Side-chain changes in a minibinder against a Streptomyces anti-sigma factor antagonist

Target sequence: MHPEFHIRHHDERDWTVIEIRGEVDVHTVPRIREDLGKKIQAGRHRLIVDLTDTTFMDSTGLGLLVSVHKRIRARAGALRLVIVNPDIRQIFTITSLDQIFPIYGSTQAALA

Starting binder sequence: MSRRARRKEKQELVLDLLEFLARLAPKESRELRRRAEEAIREFRRTGSSLRGLRKALIEIVEA

Modelled complex:
């Protein structure tokens, strides 16, 4: 039983904030992909993915974010990340994806 | 954990992501797939330099 995984979202101005709690891996990525895809199809092309409560991420999760990045770029949108956990932030540093994704320490900073 | 073990773990993450992205590259993006496969081959030939893998990864993501 993995009761802690869930996705919440809300709009802030022209941004859609997607909060992901729990693990981002092969078991959860399909649901995350579906939720993000619905927002993109509905015309929400400015996304903040808030990983503050994300406890684990692997290459499947990174691949999802790259795929979303490309879809957003095709629509002249923007994708920003909120990451506080240093273990999660290190995954982006190791892969150099921190050079691609703007990473912020809070949703407030990401909205500025 | 030894410095060698940590470096191996970081290399595996970058390599795994690059291989994952190469398999997902759409058929209409043959050049992207070819670049990924070339980067993987170069890494395997020259040893453990993460710089080349990271560069290839960024190029694939930005293509």
């Amino acid at each position: 039983m993995h009761p802690e995984f869930h996705i919440r979202h809300h709009d802030e101005r022209d941004w859609t904030v997607i909060e992901i709690r729990g693990e981002v891996d092969v078991h959860t990525v399909p649901r995350i992909r579906e939720d993000l895809g619905k927002k993109i199809q509905a015309g929400r092309h400015r996304l903040i993915v808030d990983l503050t409560d994300t406890t684990f991420m692997d290459s499947t999760g990174l691949g999802l974010l790259v795929s979303v990045h490309k879809r957003i770029r095709a629509r002249a949108g923007a994708l920003r990340l909120v990451i506080v956990n240093p273990d999660i932030r290190q995954i982006f540093t190791i892969t150099s994806l921190d050079q691609i994704f703007p990473i912020y320490g809070s949703t407030q900073a990401a909205l500025a | 954990m030894s410095r060698r073990a940590r470096r191996k773990e970081k290399q595996e993450l970058v390599l795994d992501l690059l291989e994952f992205l190469a398999r997902l590259a759409p058929k209409e993006s043959r050049e992207l797939r070819r670049r990924a496969e070339e980067a993987i081959r170069e890494f395997r030939r020259t040893g453990s330099s993460l710089r080349g893998l990271r560069k290839a990864l960024i190029e694939i993501v930005e293509a």

The target was an anti-sigma factor antagonist from Streptomyces, or possibly one domain of it, and the binder was a helical design of 63 residues. The site spanned two largely helical stretches of the target, Ser59 to Arg73 and Gln90 to Ile100. It combined hydrophobic side chains, including Leu62, Val66, Ile91, Ile94 and Ile100, with the basic Lys70, Arg71 and Arg73. The starting binder met it with helices 1 and 3.

All structures and effects on binding were computed, not measured. Each trial altered the best design so far, called the incumbent, and every change refers to a binder position.

1. D16T+V61F altered both contacting helices. Binder Asp16 in helix 1 had grazed target Ser59, while Val61 in helix 3 had rested against target Val66 and Ile100 and hydrogen-bonded through its backbone to target Lys70. With these changes, predicted binding weakened greatly. The variant could not be placed reliably on the target. A phenyl ring may have been too large for the space around the valine, although the two changes were not separated.

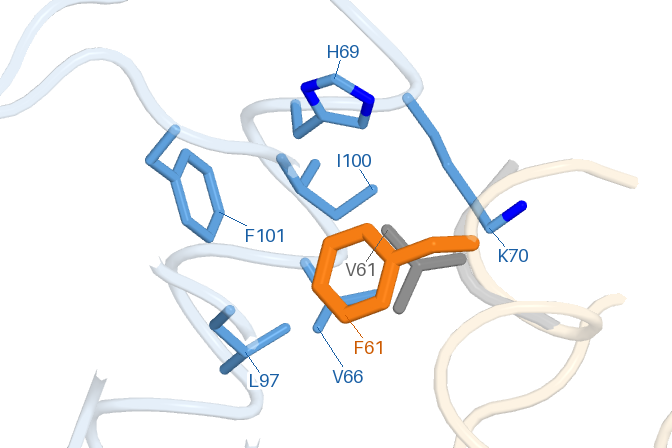
V61F beside target Val66, Lys70 and Ile100, with the old side chain in gray, the new one in orange and target residues in blue. In every panel, a dashed line is a polar contact in that particular model; the text counts only contacts that most of the models share.

2. I58N replaced a helix 3 isoleucine that had contacted target Ser96 and Ile100. Computationally, the binder carrying I58N bound unfavorably compared with the incumbent. Asn58 kept only the contact with Ile100, and binder Leu57 moved from target Thr95 to Leu97. Binder Phe20 and Leu32 gained contacts with target Thr60 and Lys70, respectively, but these apparently did not offset placing a polar amide beside a hydrophobic side chain.

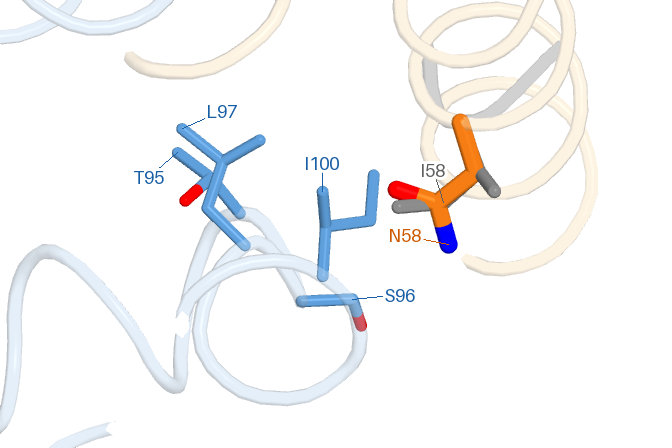
I58N with target Thr95, Ser96, Leu97 and Ile100.

3. E62W replaced a helix 3 glutamate that had touched target Ile100 and formed both a salt bridge and a backbone hydrogen bond with target Arg73. The change seemed to diminish predicted affinity. Trp62 lay against Arg73 and Ile100 but made neither polar interaction. The bulky indole may have disturbed the way the end of the helix met the arginine.

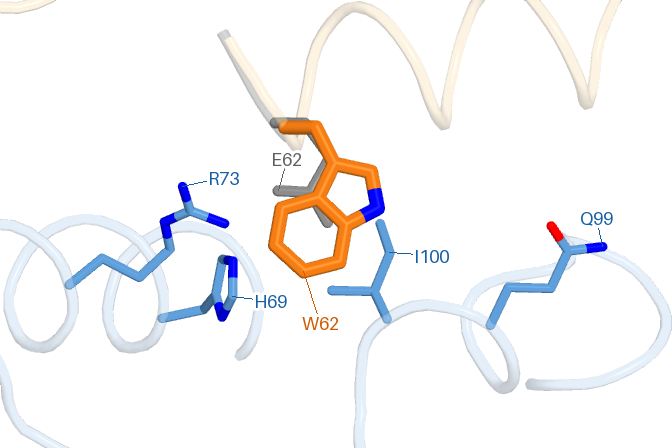
E62W with target His69, Arg73, Gln99 and Ile100.

4. E62M put methionine in place of the same glutamate, the partner of target Arg73 and Ile100. As a variant of the incumbent, E62M was predicted to be about equally effective, and it was not adopted. Met62 lost the salt bridge but kept the backbone hydrogen bond and the Ile100 contact, while binder Leu57 reached target Leu97. The charge therefore appeared dispensable, suggesting that the cost of tryptophan had come from its bulk or the lost backbone bond.

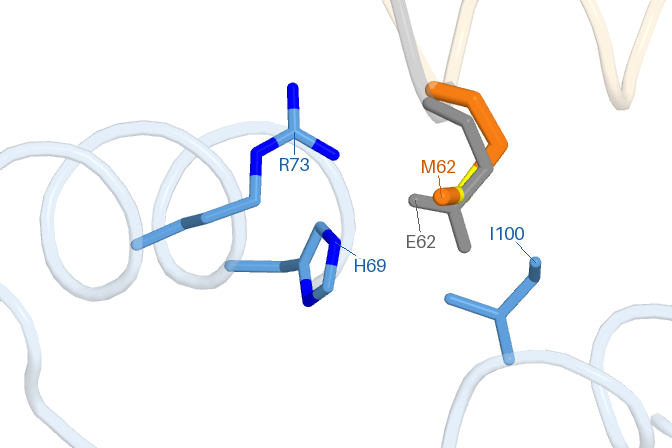
E62M with target His69, Arg73 and Ile100.

5. L57G+I58M altered adjacent helix 3 residues, of which Leu57 had touched target Thr95 and Ile58 had touched target Ser96 and Ile100. The computed effect on binding was strongly detrimental, and no dependable arrangement of the complex emerged. Glycine removes side-chain packing and tends to destabilize helices, which made it a plausible cause, but a contribution from methionine could not be excluded.

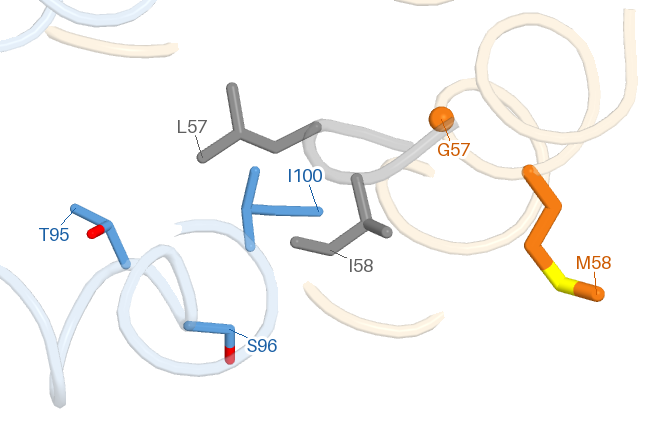
L57G+I58M laid onto the earlier design's pose, with target Thr95, Ser96 and Ile100.

6. L13K replaced a helix 1 leucine that had sat among target Ser59, Leu62, Ile91, Ile94 and Thr95. With L13K, modelled binding weakened, and the binder's position became uncertain. The likely reason was the cost of bringing a charged amine into a largely nonpolar patch.

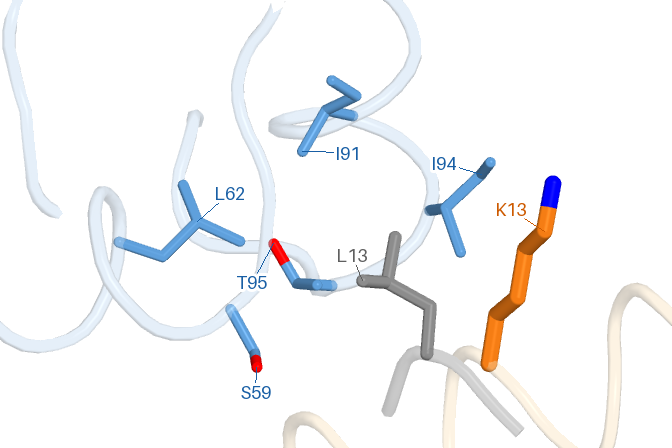
L13K laid onto the earlier design's pose, with target Ser59, Leu62, Ile91, Ile94 and Thr95.

7. I60E+E62A altered the end of helix 3. The backbone of binder Ile60 had hydrogen-bonded to target Lys70, and binder Glu62 had engaged target Arg73 and Ile100. Computationally, the binder carrying this pair bound far less favorably than the incumbent. No trustworthy pose was available to explain the result. Since Met62 had been tolerated, loss of the salt bridge alone seemed an unlikely cause, leaving the new charge at position 60 or the small side chain at 62 as candidates.

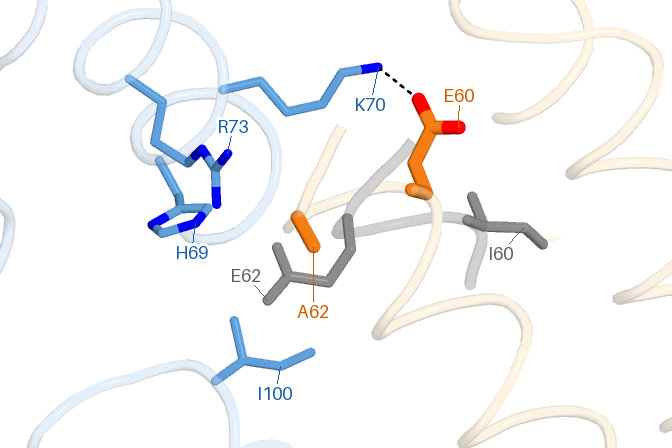
I60E+E62A with target His69, Lys70, Arg73 and Ile100.

8. V61W replaced the valine that had lain against target Val66 and Ile100, its backbone bonded to target Lys70. The change seemed to diminish predicted affinity sharply, and the binding geometry was left unresolved. Together with trial 1, this suggested that the site had too little room for an aromatic ring at binder position 61.

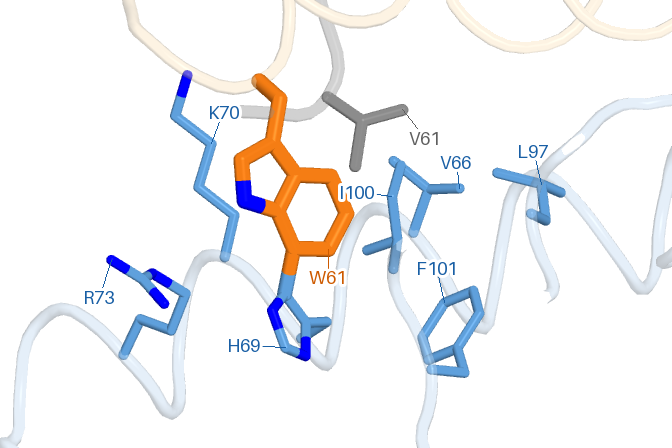
V61W with target Val66, His69, Lys70, Leu97, Ile100 and Phe101.

9. E42A+L57V combined a change in helix 2, where Glu42 had made no lasting contact with the target, and one in helix 3, where Leu57 had touched target Thr95. The variant was predicted to be a stronger binder and became the incumbent. Ala42 stayed out of the interface, Val57 only brushed target Thr95 and Leu97, and binder Leu17 gained a contact with Leu97. The smaller valine may have let neighboring residues settle, or alanine may have stabilized helix 2, but neither change could be credited alone.

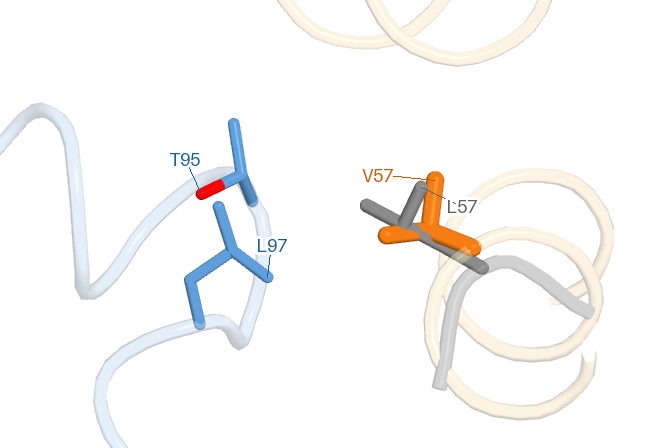
L57V with target Thr95 and Leu97.

10. D16L+I60Q replaced binder Asp16, at the fringe of target Ser59, and binder Ile60, whose backbone had bonded to target Lys70. The predicted effect on binding was severely detrimental. Leu16 met target Asp58 and Ile91, Gln60 kept only a faint contact with Lys70, and the binder shifted. Binder Leu13 exchanged target Ser59 and Ile91 for Gln90, binder Lys10 lost target Ile94, and binder Phe20 gained target Leu62 and Val66. The new leucine may have drawn helix 1 into a poorer position, although the lost hydrogen bond could also have mattered.

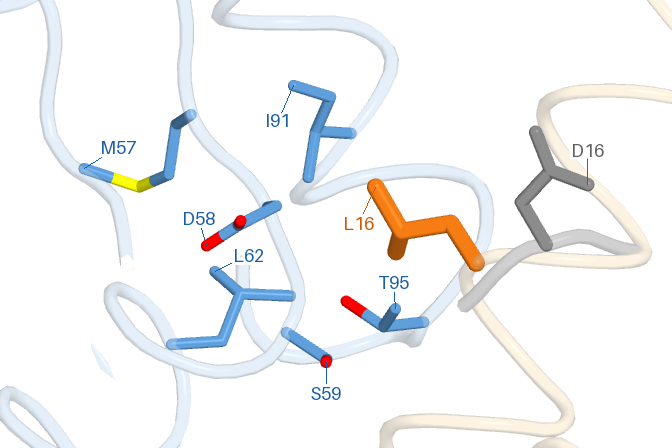
D16L with target Asp58, Ser59 and Ile91, the old binder laid onto the new pose.

11. S29F replaced a serine in the loop after helix 1 that had made no persistent contact with the target. With S29F, predicted binding improved greatly, and the variant became the incumbent. Phe29 lay against target Ser67 and Arg71, neighboring binder Glu28 formed a salt bridge with Arg71, and binder Phe20 reached target Thr60. Binder Leu17 and Ile58 lost target Leu97 and Ile100, respectively. Aromatic rings pair well with arginine, and this one probably anchored the loop and extended the interface.

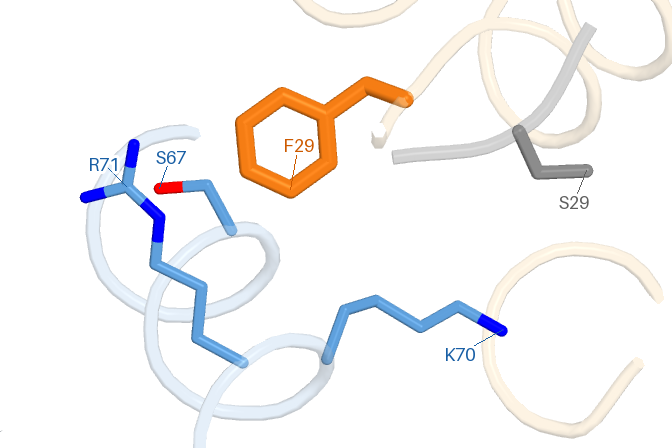
S29F with target Ser67, Lys70 and Arg71, the old binder laid onto the new pose.

12. L13I+R54Q altered helices 1 and 3. Binder Leu13 had touched target Ser59, Ile91, Ile94 and Thr95, while binder Arg54 had lain against target Ile94 and Ser96 and hydrogen-bonded to the Ile94 backbone. Computationally, the variant bound comparably to the incumbent, which was retained. Ile13 touched Ile94 and made a backbone hydrogen bond to Ser59, and Gln54 preserved the arginine's hydrogen bond and its Ser96 contact. Keeping a hydrophobic group at 13 and a donor at 54 apparently sufficed.

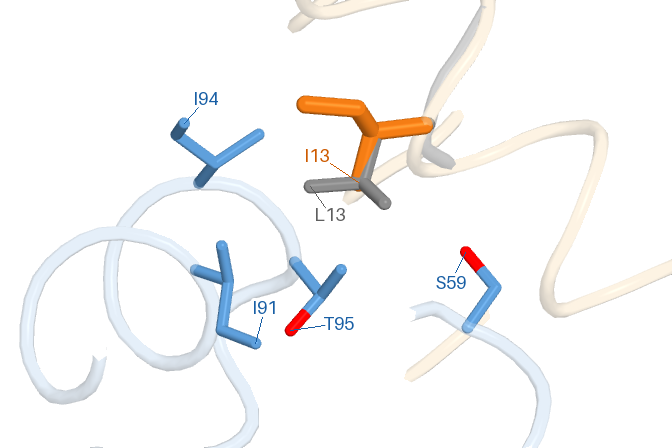
L13I with target Ser59, Ile91, Ile94 and Thr95.

13. L32M replaced a helix 2 leucine that had contacted target Val66 and Lys70. The change seemed to leave modelled affinity intact and was not carried forward. Met32 made the same contacts, presumably because a flexible nonpolar side chain of similar size could cover the same surface.

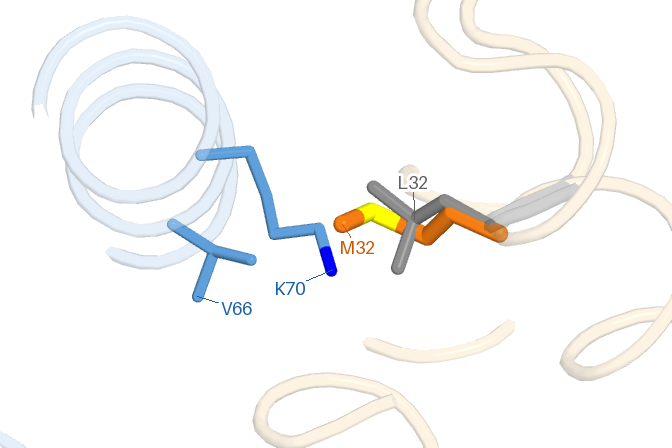
L32M with target Val66 and Lys70.

14. L21A shortened a helix 1 side chain that had rested on target Val66. As a variant of the incumbent, L21A was predicted to be a much weaker binder. Ala21 no longer held a contact with the target, binder Glu28 lost its salt bridge to target Arg71, and binder Phe29 lost target Ser67. New contacts from binder Leu13, Asp16 and Leu17 did not compensate. Leu21 probably both covered Val66 and helped to position the loop.

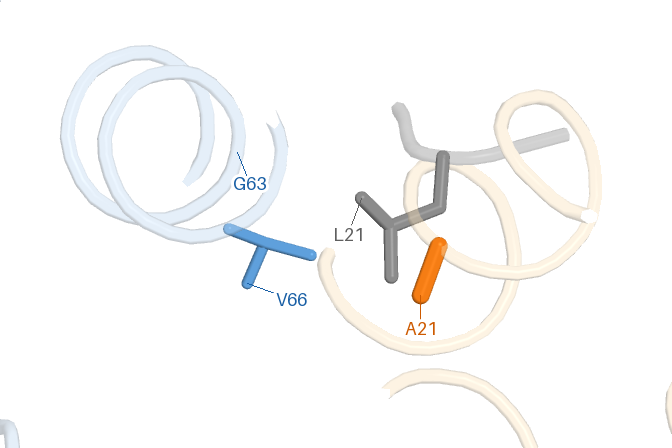
L21A with target Gly63 and Val66.

15. R54Q, now made alone, replaced the arginine that had touched target Ile94 and Ser96 and bonded to the Ile94 backbone. Its computed effect on binding was about neutral, and the incumbent stood. Gln54 again kept the hydrogen bond and the Ser96 contact, suggesting that a positive charge was not required here.

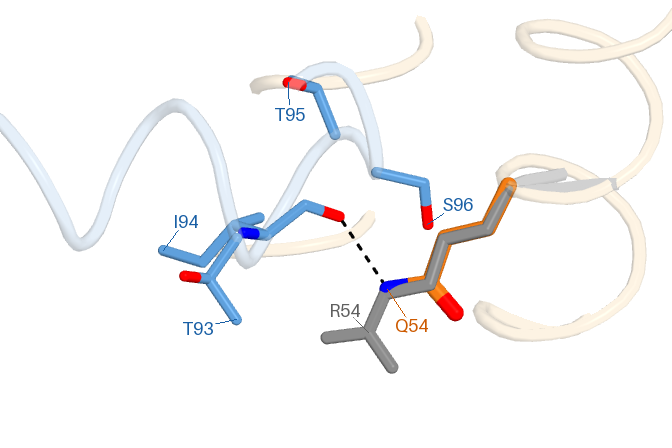
R54Q with target Thr93, Ile94, Thr95 and Ser96.

16. K10M replaced a helix 1 lysine that had lain against target Ile94. With K10M, predicted binding weakened. Met10 touched target Gln90 as well as Ile94, and binder Arg6 gained hydrogen bonds to target Asp87 and Gln90 and a salt bridge with Asp87. However, binder Leu13 lost target Ile94 and Thr95, and binder Phe20 lost target Thr60. The new polar contacts at the edge may have been worth less than the more central packing they replaced.

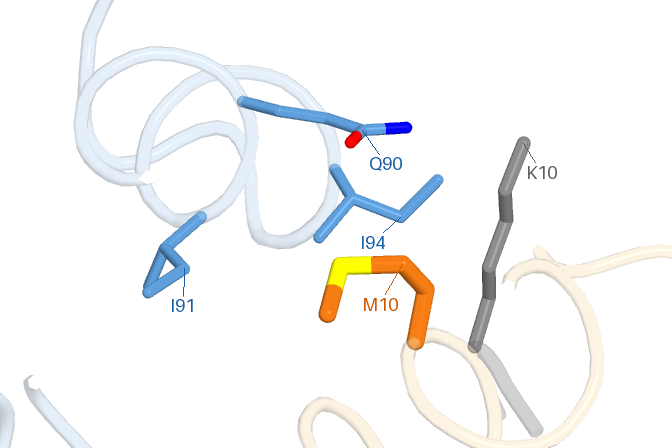
K10M with target Gln90, Ile91 and Ile94.

17. V61A shortened the valine that had contacted target Val66, Lys70 and Ile100. Computationally, the binder carrying V61A bound far less favorably than the incumbent. Ala61 kept Ile100 but lost Val66, and its backbone bonded to target Arg73 instead of Lys70. Binder Glu28 and Phe29 also lost target Arg71 and Ser67, respectively. Alanine appeared too small where aromatic residues had appeared too large, implying a close fit around valine.

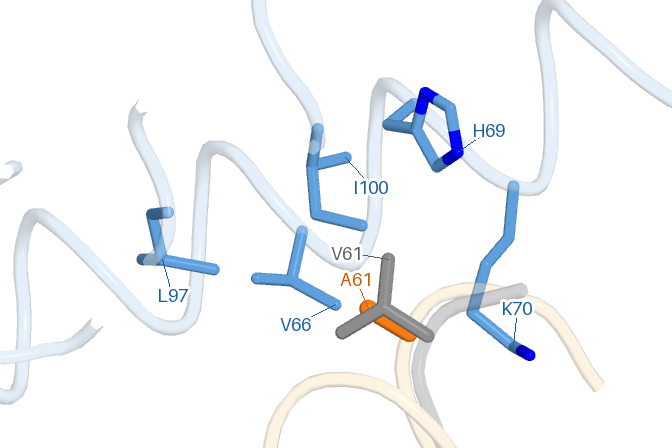
V61A with target Val66, His69, Lys70, Leu97 and Ile100.

18. F20K+R54K replaced binder Phe20 in helix 1, which had covered target Thr60 and Gly63, and binder Arg54, which had engaged target Ile94 and Ser96. The pair seemed to diminish predicted affinity greatly. Lys20 touched target Ser59 and Thr60 but not Gly63, and Lys54 only skimmed target Thr93, Ile94 and Ser96, without the hydrogen bond. The binder loop again lost its salt bridge and its contact with target Ser67. Uncovering the glycine surface or losing the bond to Ile94 could each have contributed.

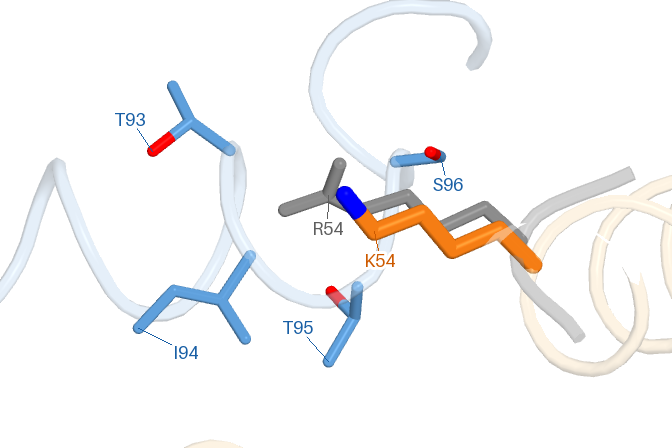
R54K with target Thr93, Ile94, Thr95 and Ser96.

The best design overall was that of trial 11, carrying S29F+E42A+L57V. It was predicted to bind far better than the starting design, and its interface was modelled with confidence.

Final binder sequence: MSRRARRKEKQELVLDLLEFLARLAPKEFRELRRRAEEAIRAFRRTGSSLRGLRKAVIEIVEA

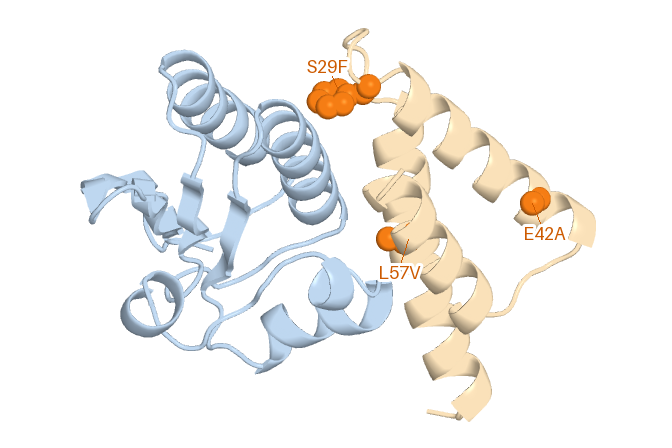
The whole final complex, with the target in pale blue, the binder in pale orange and the side chains changed by S29F+E42A+L57V as orange spheres.

The predictions favored a nonpolar face on binder helix 1, with Leu13, Val14 and Leu17 around target Thr95, Phe20 over target Gly63, and Leu21 reaching target Val66. On helix 3, they favored valine at 61 against target Val66 and Ile100, a hydrophobic residue at 58, and backbone hydrogen bonds to target Lys70. The largest gain came from phenylalanine at binder position 29, against target Ser67 and Arg71, accompanied by a salt bridge from binder Glu28. Binder Ala42 and Val57 were supported only as a pair.

Within the binder, the predictions tolerated methionine at 32 or 62, glutamine as the hydrogen-bond donor at 54, and isoleucine at 13 alongside that glutamine. They disfavored lysine at 13, asparagine at 58, methionine at 10 and tryptophan at 62. Among single changes, they weighed most heavily against shortening Leu21 or making position 61 much smaller or larger than valine.